A tryptophan stands out on one helical face of the hydrogenase from Betaproteobacteria that serves as our target. Leucines, prolines and a histidine share that face, and glutamates lie toward its edge. The binder is a 64-residue miniprotein with two helices. The structures here are models, and every effect on binding comes from a calculation on the interface rather than from an experiment.

Target sequence: MNATDLRPHLLAFASRPHLPETQALAGTMALAPRRRGPWRAPVAGLGARELDVLLLSYFPAAAPLRPLLQIWREEAEAAPRQGLDEFDELVALLLAHDARPGPDSRWLACAVATASMADNHLWQDLGLPSRAELNTLMQTRFTALKLKNAGDMKWKKFFYRQLCEQAEVLICKSPSCAACNDYGVCFGPED

Starting binder: MRRELRRYELRQEALRQLEDYFEEEKGTWSPEYVKVFRDFLKFLRKDFGEKNREFLRRRRRRRR

Here is the predicted structure of the unmutated complex.
Amino acid sequence: MNATDLRPHLLAFASRPHLPETQALAGTMALAPRRRGPWRAPVAGLGARELDVLLLSYFPAAAPLRPLLQIWREEAEAAPRQGLDEFDELVALLLAHDARPGPDSRWLACAVATASMADNHLWQDLGLPSRAELNTLMQTRFTALKLKNAGDMKWKKFFYRQLCEQAEVLICKSPSCAACNDYGVCFGPED
Amino acid sequence: MRRELRRYELRQEALRQLEDYFEEEKGTWSPEYVKVFRDFLKFLRKDFGEKNREFLRRRRRRRR
Repeated sequence: MNATDLRPHLLAFASRPHLPETQALAGTMALAPRRRGPWRAPVAGLGARELDVLLLSYFPAAAPLRPLLQIWREEAEAAPRQGLDEFDELVALLLAHDARPGPDSRWLACAVATASMADNHLWQDLGLPSRAELNTLMQTRFTALKLKNAGDMKWKKFFYRQLCEQAEVLICKSPSCAACNDYGVCFGPED
Repeated sequence: MRRELRRYELRQEALRQLEDYFEEEKGTWSPEYVKVFRDFLKFLRKDFGEKNREFLRRRRRRRR
């Protein structure tokens, strides 16, 4: 067991540890130290209060871990900002396709977007056991996006294409999007 | 700056709270989990110690 792995501790404090939502949140938070810059927050995009409410909702016994998670969030806020526009756009994309709107919709969208800024396959960066669990999460909570990914494209590549299609006039109106390596820099290398 | 001092203070408080929690609860855990959590605390002490020493070094240089 990796001594830096917070995931078992978060899951031990979870109210519903078997849900894909819980596993993705726990994995994203536990992988925070492996990310870069502003993405080292447990769930980027969430303020201090939002992180506390997330902890109470999904990990009700995690009070002992709260100070650690809050200092990780603050350290990430001090980092130089890169990719903030793409992060915000991805959060908005996910929320626009939220199949079950609720208090945790923003937390889940931010967690998926945070993991999307890392370097591996999305299911790995969410700390999930396989792509199957990621597909279950997407089918359950972001159903319309799962249906749009009918070709079963790698998820980070699929997200990038969705954002390019939405912002056609801004950044992706030409073949240079395929030649441009912005996707690889912002969303990590999912070929 | 004031945010760096706050982070220094928060690291110390986080370690203290986690160490207190560990001492209070370890009697209820398996020996294997006690070892895992102890190793986790050792990692945090090393990581936070490095960050705290860098902060104190920078603060000393700015006073000169």

The starting binder has no reliably predicted position on the target. It is the initial running best, and each mutant is built from and compared with the running best of the moment. Swaps always refer to the binder.

The first mutant combines Q17N and L18E, and it underperforms in silico. Both swaps are in the first helix, where one shortens an amide side chain and the other replaces a hydrophobic leucine with an acid. Neither parent nor mutant docks convincingly, so there are no contacts to explain the difference.

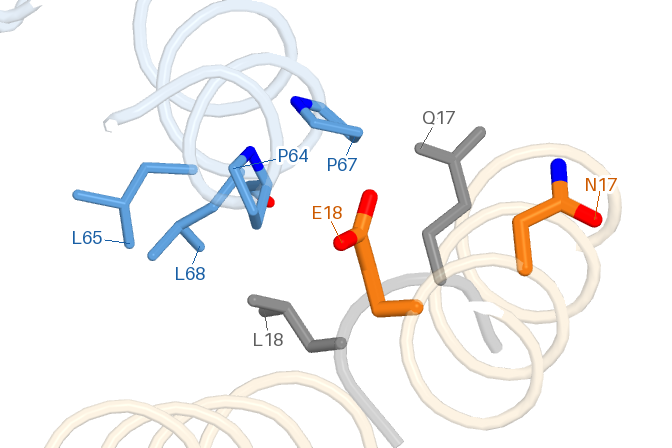
L18E and Q17N with target Pro64, Leu65, Pro67 and Leu68, showing old side chains in gray, new ones in orange and target residues in blue. Dashes in these pictures mark polar contacts in a single prediction; the description keeps to bonds found in a majority of the models.

R6V with L10V is computed to be unfavorable. These swaps put two valines in the first helix and remove a positive charge. Valine branches close to the backbone and generally suits a helix less well than arginine or leucine, but without a dependable placement that is only a possible cause.

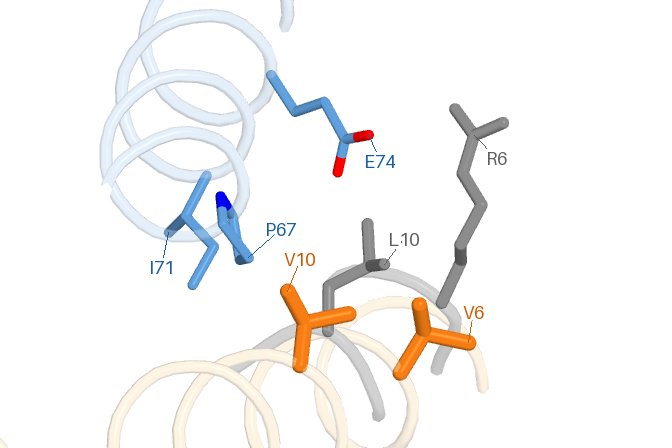
L10V and R6V near target Pro67, Ile71 and Glu74.

R11L, tried alone, underperforms the starting binder in silico. Leucine offers hydrophobic surface where the first helix had a long, charged side chain. The binder still finds no settled position, so no particular interaction can be blamed.

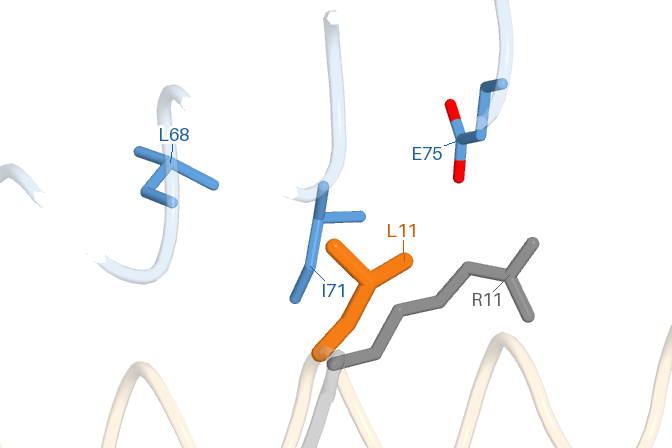
R11L with target Leu68, Ile71 and Glu75.

For Q17L and F43W together, the computed effect is unfavorable. The first helix gains a leucine and the second a larger aromatic ring system. Added hydrophobic bulk helps only where the target has a matching surface, and no credible fit emerges here.

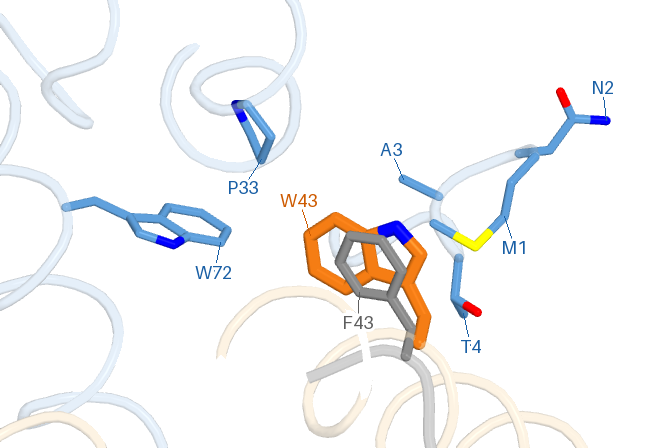
F43W beside target Ala3, Thr4, Pro33 and Trp72.

The mutant carrying Y21T and Y33K underperforms in silico. Each helix loses a tyrosine, one to a small polar residue and the other to a flexible, positive one. That removes two rings capable of packing, though the docking is too uncertain to say whether this is the reason.

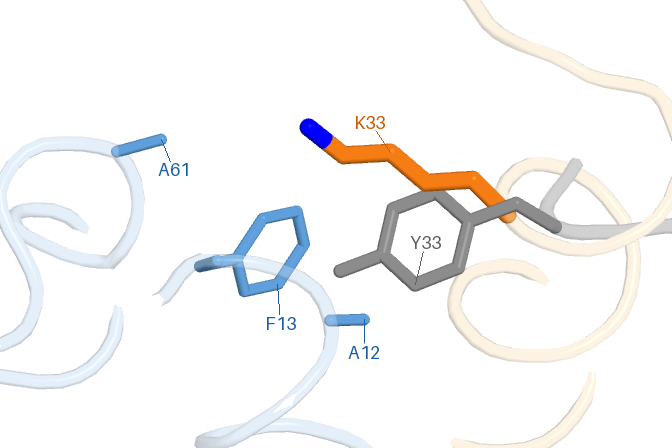
Y33K near target Ala12, Phe13 and Ala61, with the old binder superimposed on the new pose.

Pairing R7K with L44I is computed to be unfavorable. Both swaps are conservative, keeping a positive charge in the first helix and a hydrophobic side chain in the second. The complex remains ill-defined and offers no structural explanation.

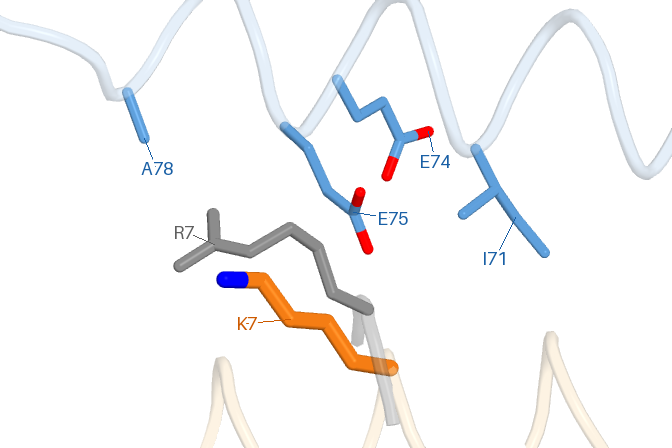
R7K with target Ile71, Glu74, Glu75 and Ala78.

Q17R and F43I give a mutant that underperforms in silico, again without a trustworthy placement. The first helix gains a charge, and the second trades a flat ring for a branched chain. Position 17 has now been changed three ways, but always alongside another swap, so its own preference is unknown.

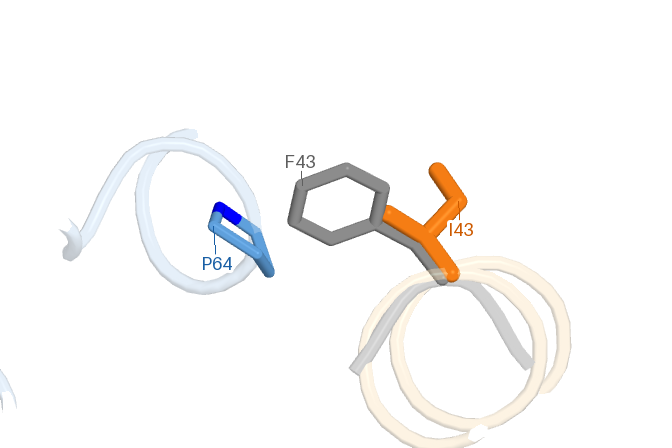
F43I and target Pro64, with the old binder superimposed on the new pose.

The combination of F43H and L44M is computed to be unfavorable. Of these neighbors in the second helix, one becomes more polar and the other more flexible. There is no reliable interface to inspect, and the starting sequence remains the running best.

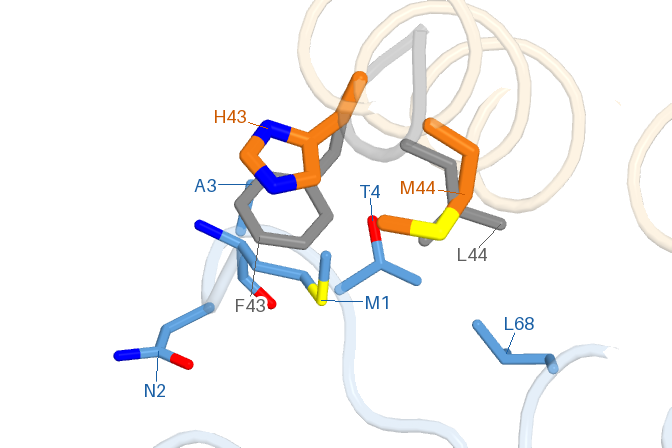
F43H and L44M near target Ala3, Thr4 and Leu68.

With R6K and A14V, the mutant outperforms the start in silico by a wide margin. The binder now takes up a well-defined position, in which its Val14, on the first helix, rests against target Pro67, Leu68 and Ile71. Binder Lys6 makes no lasting contact. Valine has two more carbons than alanine, plausibly enough to fill the space against this hydrophobic patch. The contacts therefore point toward A14V, although the two swaps arrive together. Both are carried forward in the new running best.

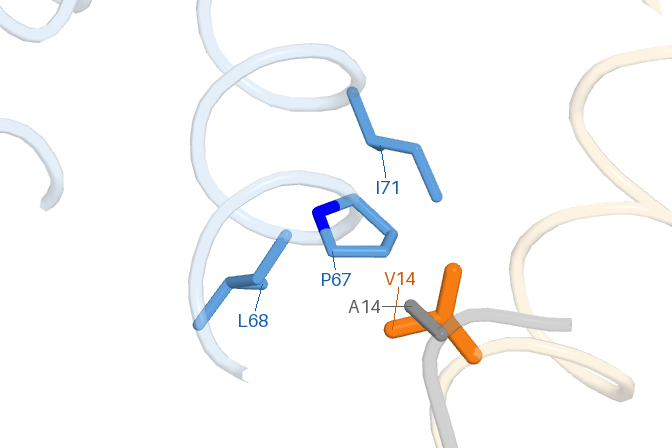
A14V against target Pro67, Leu68 and Ile71.

Y33F with F40L is computed to be strongly unfavorable. In the running best, binder Tyr33 lies against target Pro8 and His9. Further along the second helix, binder Phe40 contacts target Thr4, Leu6, Leu68 and Trp72 and forms a backbone-to-backbone hydrogen bond with target Ala3. The mutant loses its defined placement. Leucine may be unable to span the surface that the phenyl ring covers, or the tyrosine hydroxyl may matter, and this pair cannot separate those possibilities.

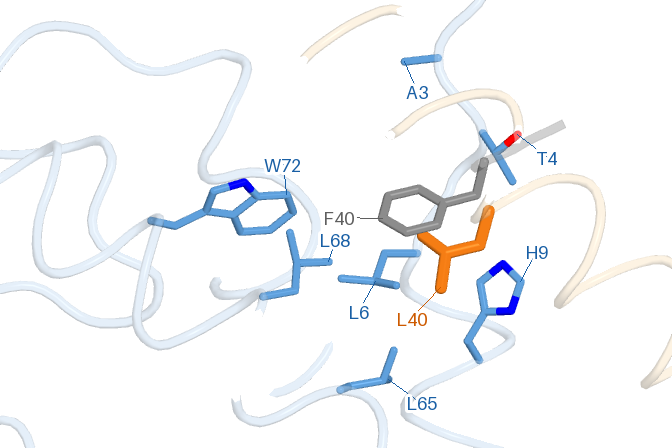
F40L among target Ala3, Thr4, Leu6, His9, Leu65, Leu68 and Trp72.

On its own, F37W underperforms badly in silico. Binder Phe37, one helical turn from Phe40, sits against target His9, and with tryptophan there the binder no longer docks reliably. Because this is a single swap, the loss belongs to position 37. The likely inference is that the space accommodates one ring but not a fused pair.

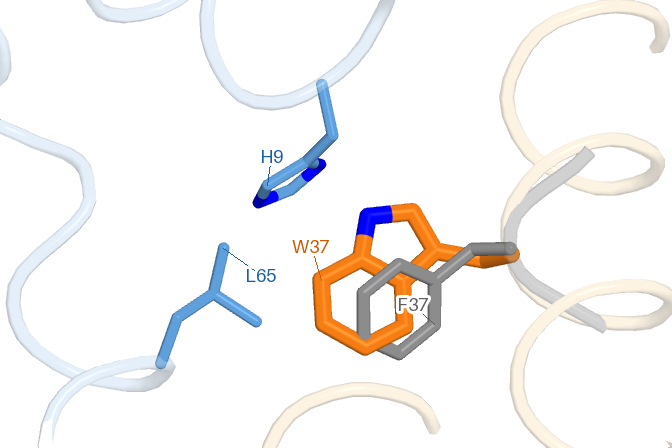
F37W with target His9 and Leu65, the mutant superimposed on the earlier design's pose.

The mutant with Y33H and R58E outperforms the running best in silico. Where binder Tyr33 leaned on target Pro8 and His9, the new His33 hydrogen bonds to His9 and packs against both it and target Phe13. Other contacts shift too. Binder Trp29 now meets target Phe13, binder Val36 meets target Pro8, and binder Phe37 reaches target Leu65, while binder Tyr21 gives up its hydrogen bond to His9. A smaller ring that can both pack and hydrogen bond may let this end of the binder sit more snugly. Position 58 has no persistent target contact before or after, but its charge reversal could still contribute. Both swaps join the running best.

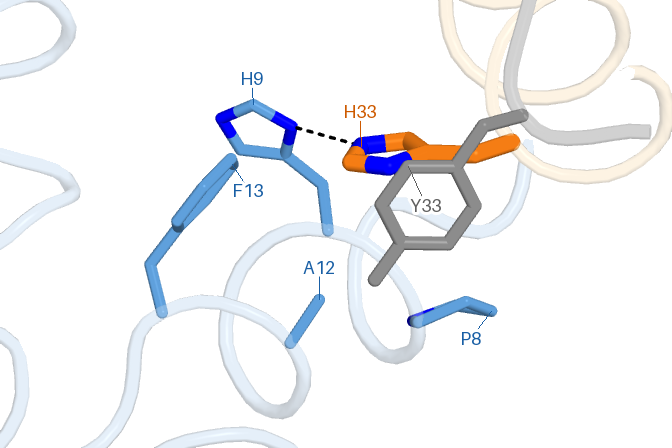
Y33H with target Pro8, His9, Ala12 and Phe13.

R11Y and D39I together are computed to be highly unfavorable. Binder Arg11 forms a salt bridge with target Glu75, whereas binder Asp39 only grazes target Thr4. After the swaps, the binder has no dependable position. Tyrosine cannot supply the positive charge, which makes the lost salt bridge the more obvious suspect, though a cost from isoleucine at 39 is not excluded.

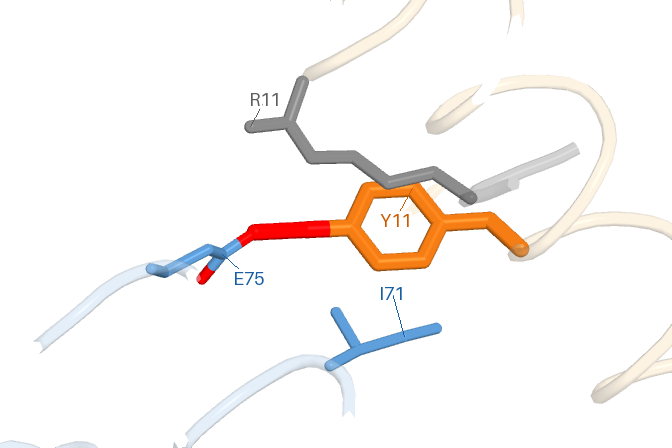
R11Y near target Ile71 and Glu75.

V14N combined with F40Y underperforms severely in silico. Binder Val14 covers target Pro67, Leu68 and Ile71, and binder Phe40 covers target Thr4, Leu6, Leu68 and Trp72. Each swap brings a polar group, an amide or a hydroxyl, to a largely hydrophobic contact, and the predicted docking becomes unreliable. Burying such groups without hydrogen-bond partners is costly, so either swap could be responsible.

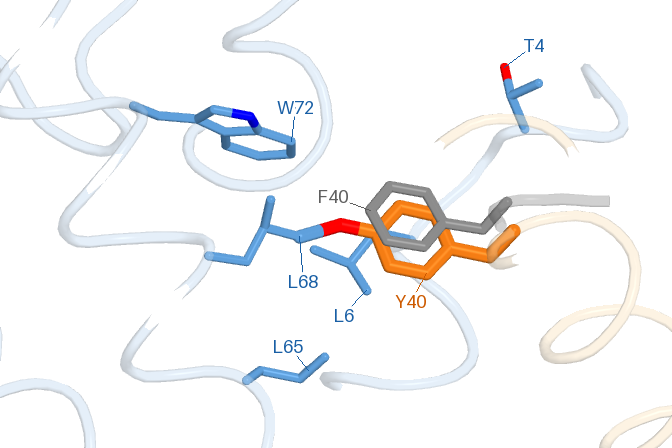
F40Y among target Thr4, Leu6, Leu65, Leu68 and Trp72.

For D39P with L44K, the computed outcome is sharply unfavorable. Binder Asp39 has only its glancing contact with target Thr4, but a proline there removes a backbone hydrogen-bond donor and may kink the second helix just before Phe40. Binder Leu44 rests on target Leu68, a poor neighbor for lysine's charge. Either disturbance could explain why the mutant has no stable placement.

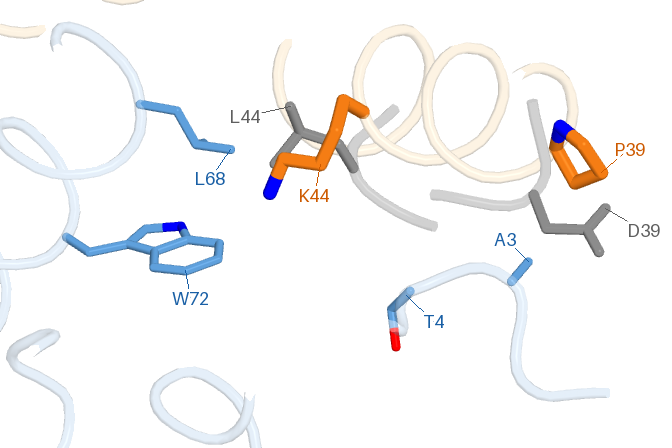
L44K and D39P near target Ala3, Thr4, Leu68 and Trp72.

The single swap K6R is computed to be favorable. Binder Lys6 has no consistent partner on the target, while Arg6 forms a salt bridge with target Glu74. The charge is unchanged, so the gain probably comes from arginine's longer reach and its broad, hydrogen-bonding tip. This mutant becomes the running best. It also restores the starting residue, which strengthens the case that A14V drove the earlier gain from R6K and A14V.

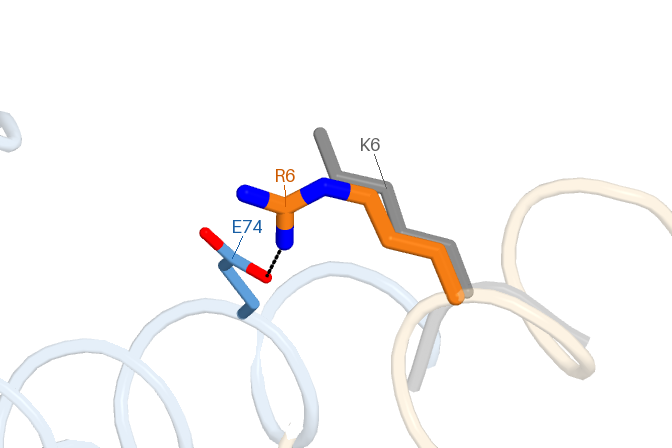
K6R with target Glu74.

A mutant bearing P31E and F37W falls far short in silico. Binder Pro31 has no steady hold on the target, while binder Phe37 fits against target His9 and Leu65. The defined placement disappears, just as it does with F37W alone. Crowding by tryptophan is a sufficient explanation, and little can be concluded about P31E.

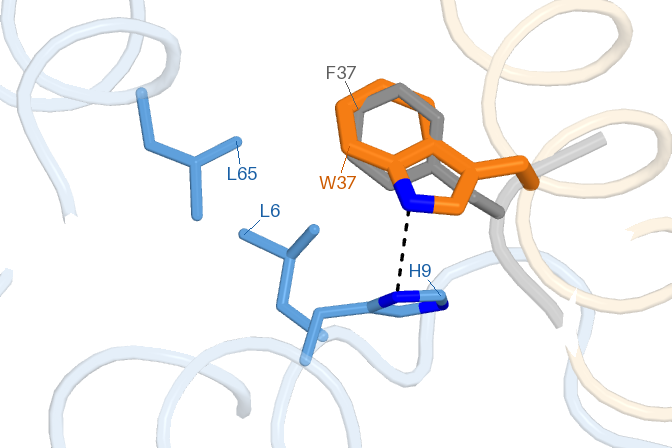
F37W beside target Leu6, His9 and Leu65.

V36L with R63E is computed to be very unfavorable. Binder Val36 packs against target Pro8, but the longer leucine only brushes it. Nearby, binder Tyr21 loses its packing on target His9, and binder Trp29 and His33 both lose theirs on target Phe13. Position 63 makes no regular contact with either side chain. Leucine may be nudging this end of the binder out of place, though an indirect effect of the charge reversal remains possible.

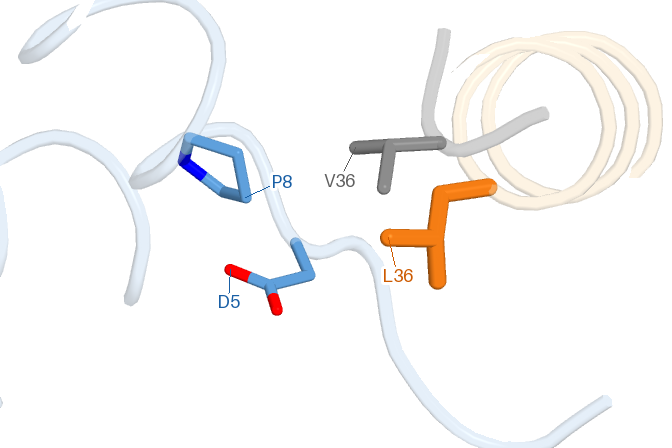
V36L near target Asp5 and Pro8.

The best design overall is the one reached with K6R. It differs from the start by A14V, Y33H and R58E, outperforms it greatly in silico, and has a confidently predicted interface.

Final binder: MRRELRRYELRQEVLRQLEDYFEEEKGTWSPEHVKVFRDFLKFLRKDFGEKNREFLRERRRRRR

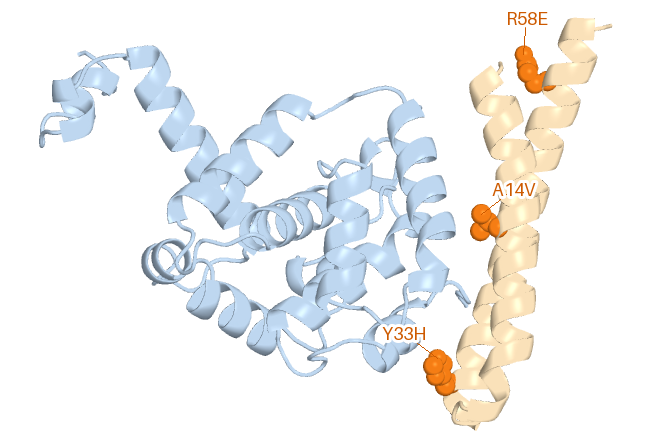
The whole final complex, with the target in pale blue, the binder in pale orange and the side chains that differ from the start as orange spheres.

The predictions favor a binder that covers the target's hydrophobic center with closely fitted nonpolar side chains from both helices. A compact valine at binder position 14 suits target Pro67, Leu68 and Ile71, supported by binder Leu10, Leu18, Leu44 and Phe48. Binder Phe40 spans target Thr4, Leu6, Leu68 and Trp72, and binder Phe43 extends the contact to target Ala3, Thr4 and Pro33, although none of these has its role tested by a single swap.

Around target His9 and Phe13, the models favor rings of the appropriate size: phenylalanine at binder position 37 and a hydrogen-bonding histidine at 33, flanked by binder Tyr21 and Trp29, with a small valine at 36 against target Pro8. The acidic edge is best met by positive side chains, with binder Arg6 pairing with target Glu74, and binder Arg11 and Lys51 with target Glu75, though Lys51 also sits near the like charge of target Arg40.

The clearest things to avoid, according to the predictions, are tryptophan at position 37 and lysine in place of arginine at 6. Paired swaps also argue, less directly, against polar or charged groups at 14, 40 and 44, leucine at 36 or 40, proline at 39, and losing the positive charge at 11.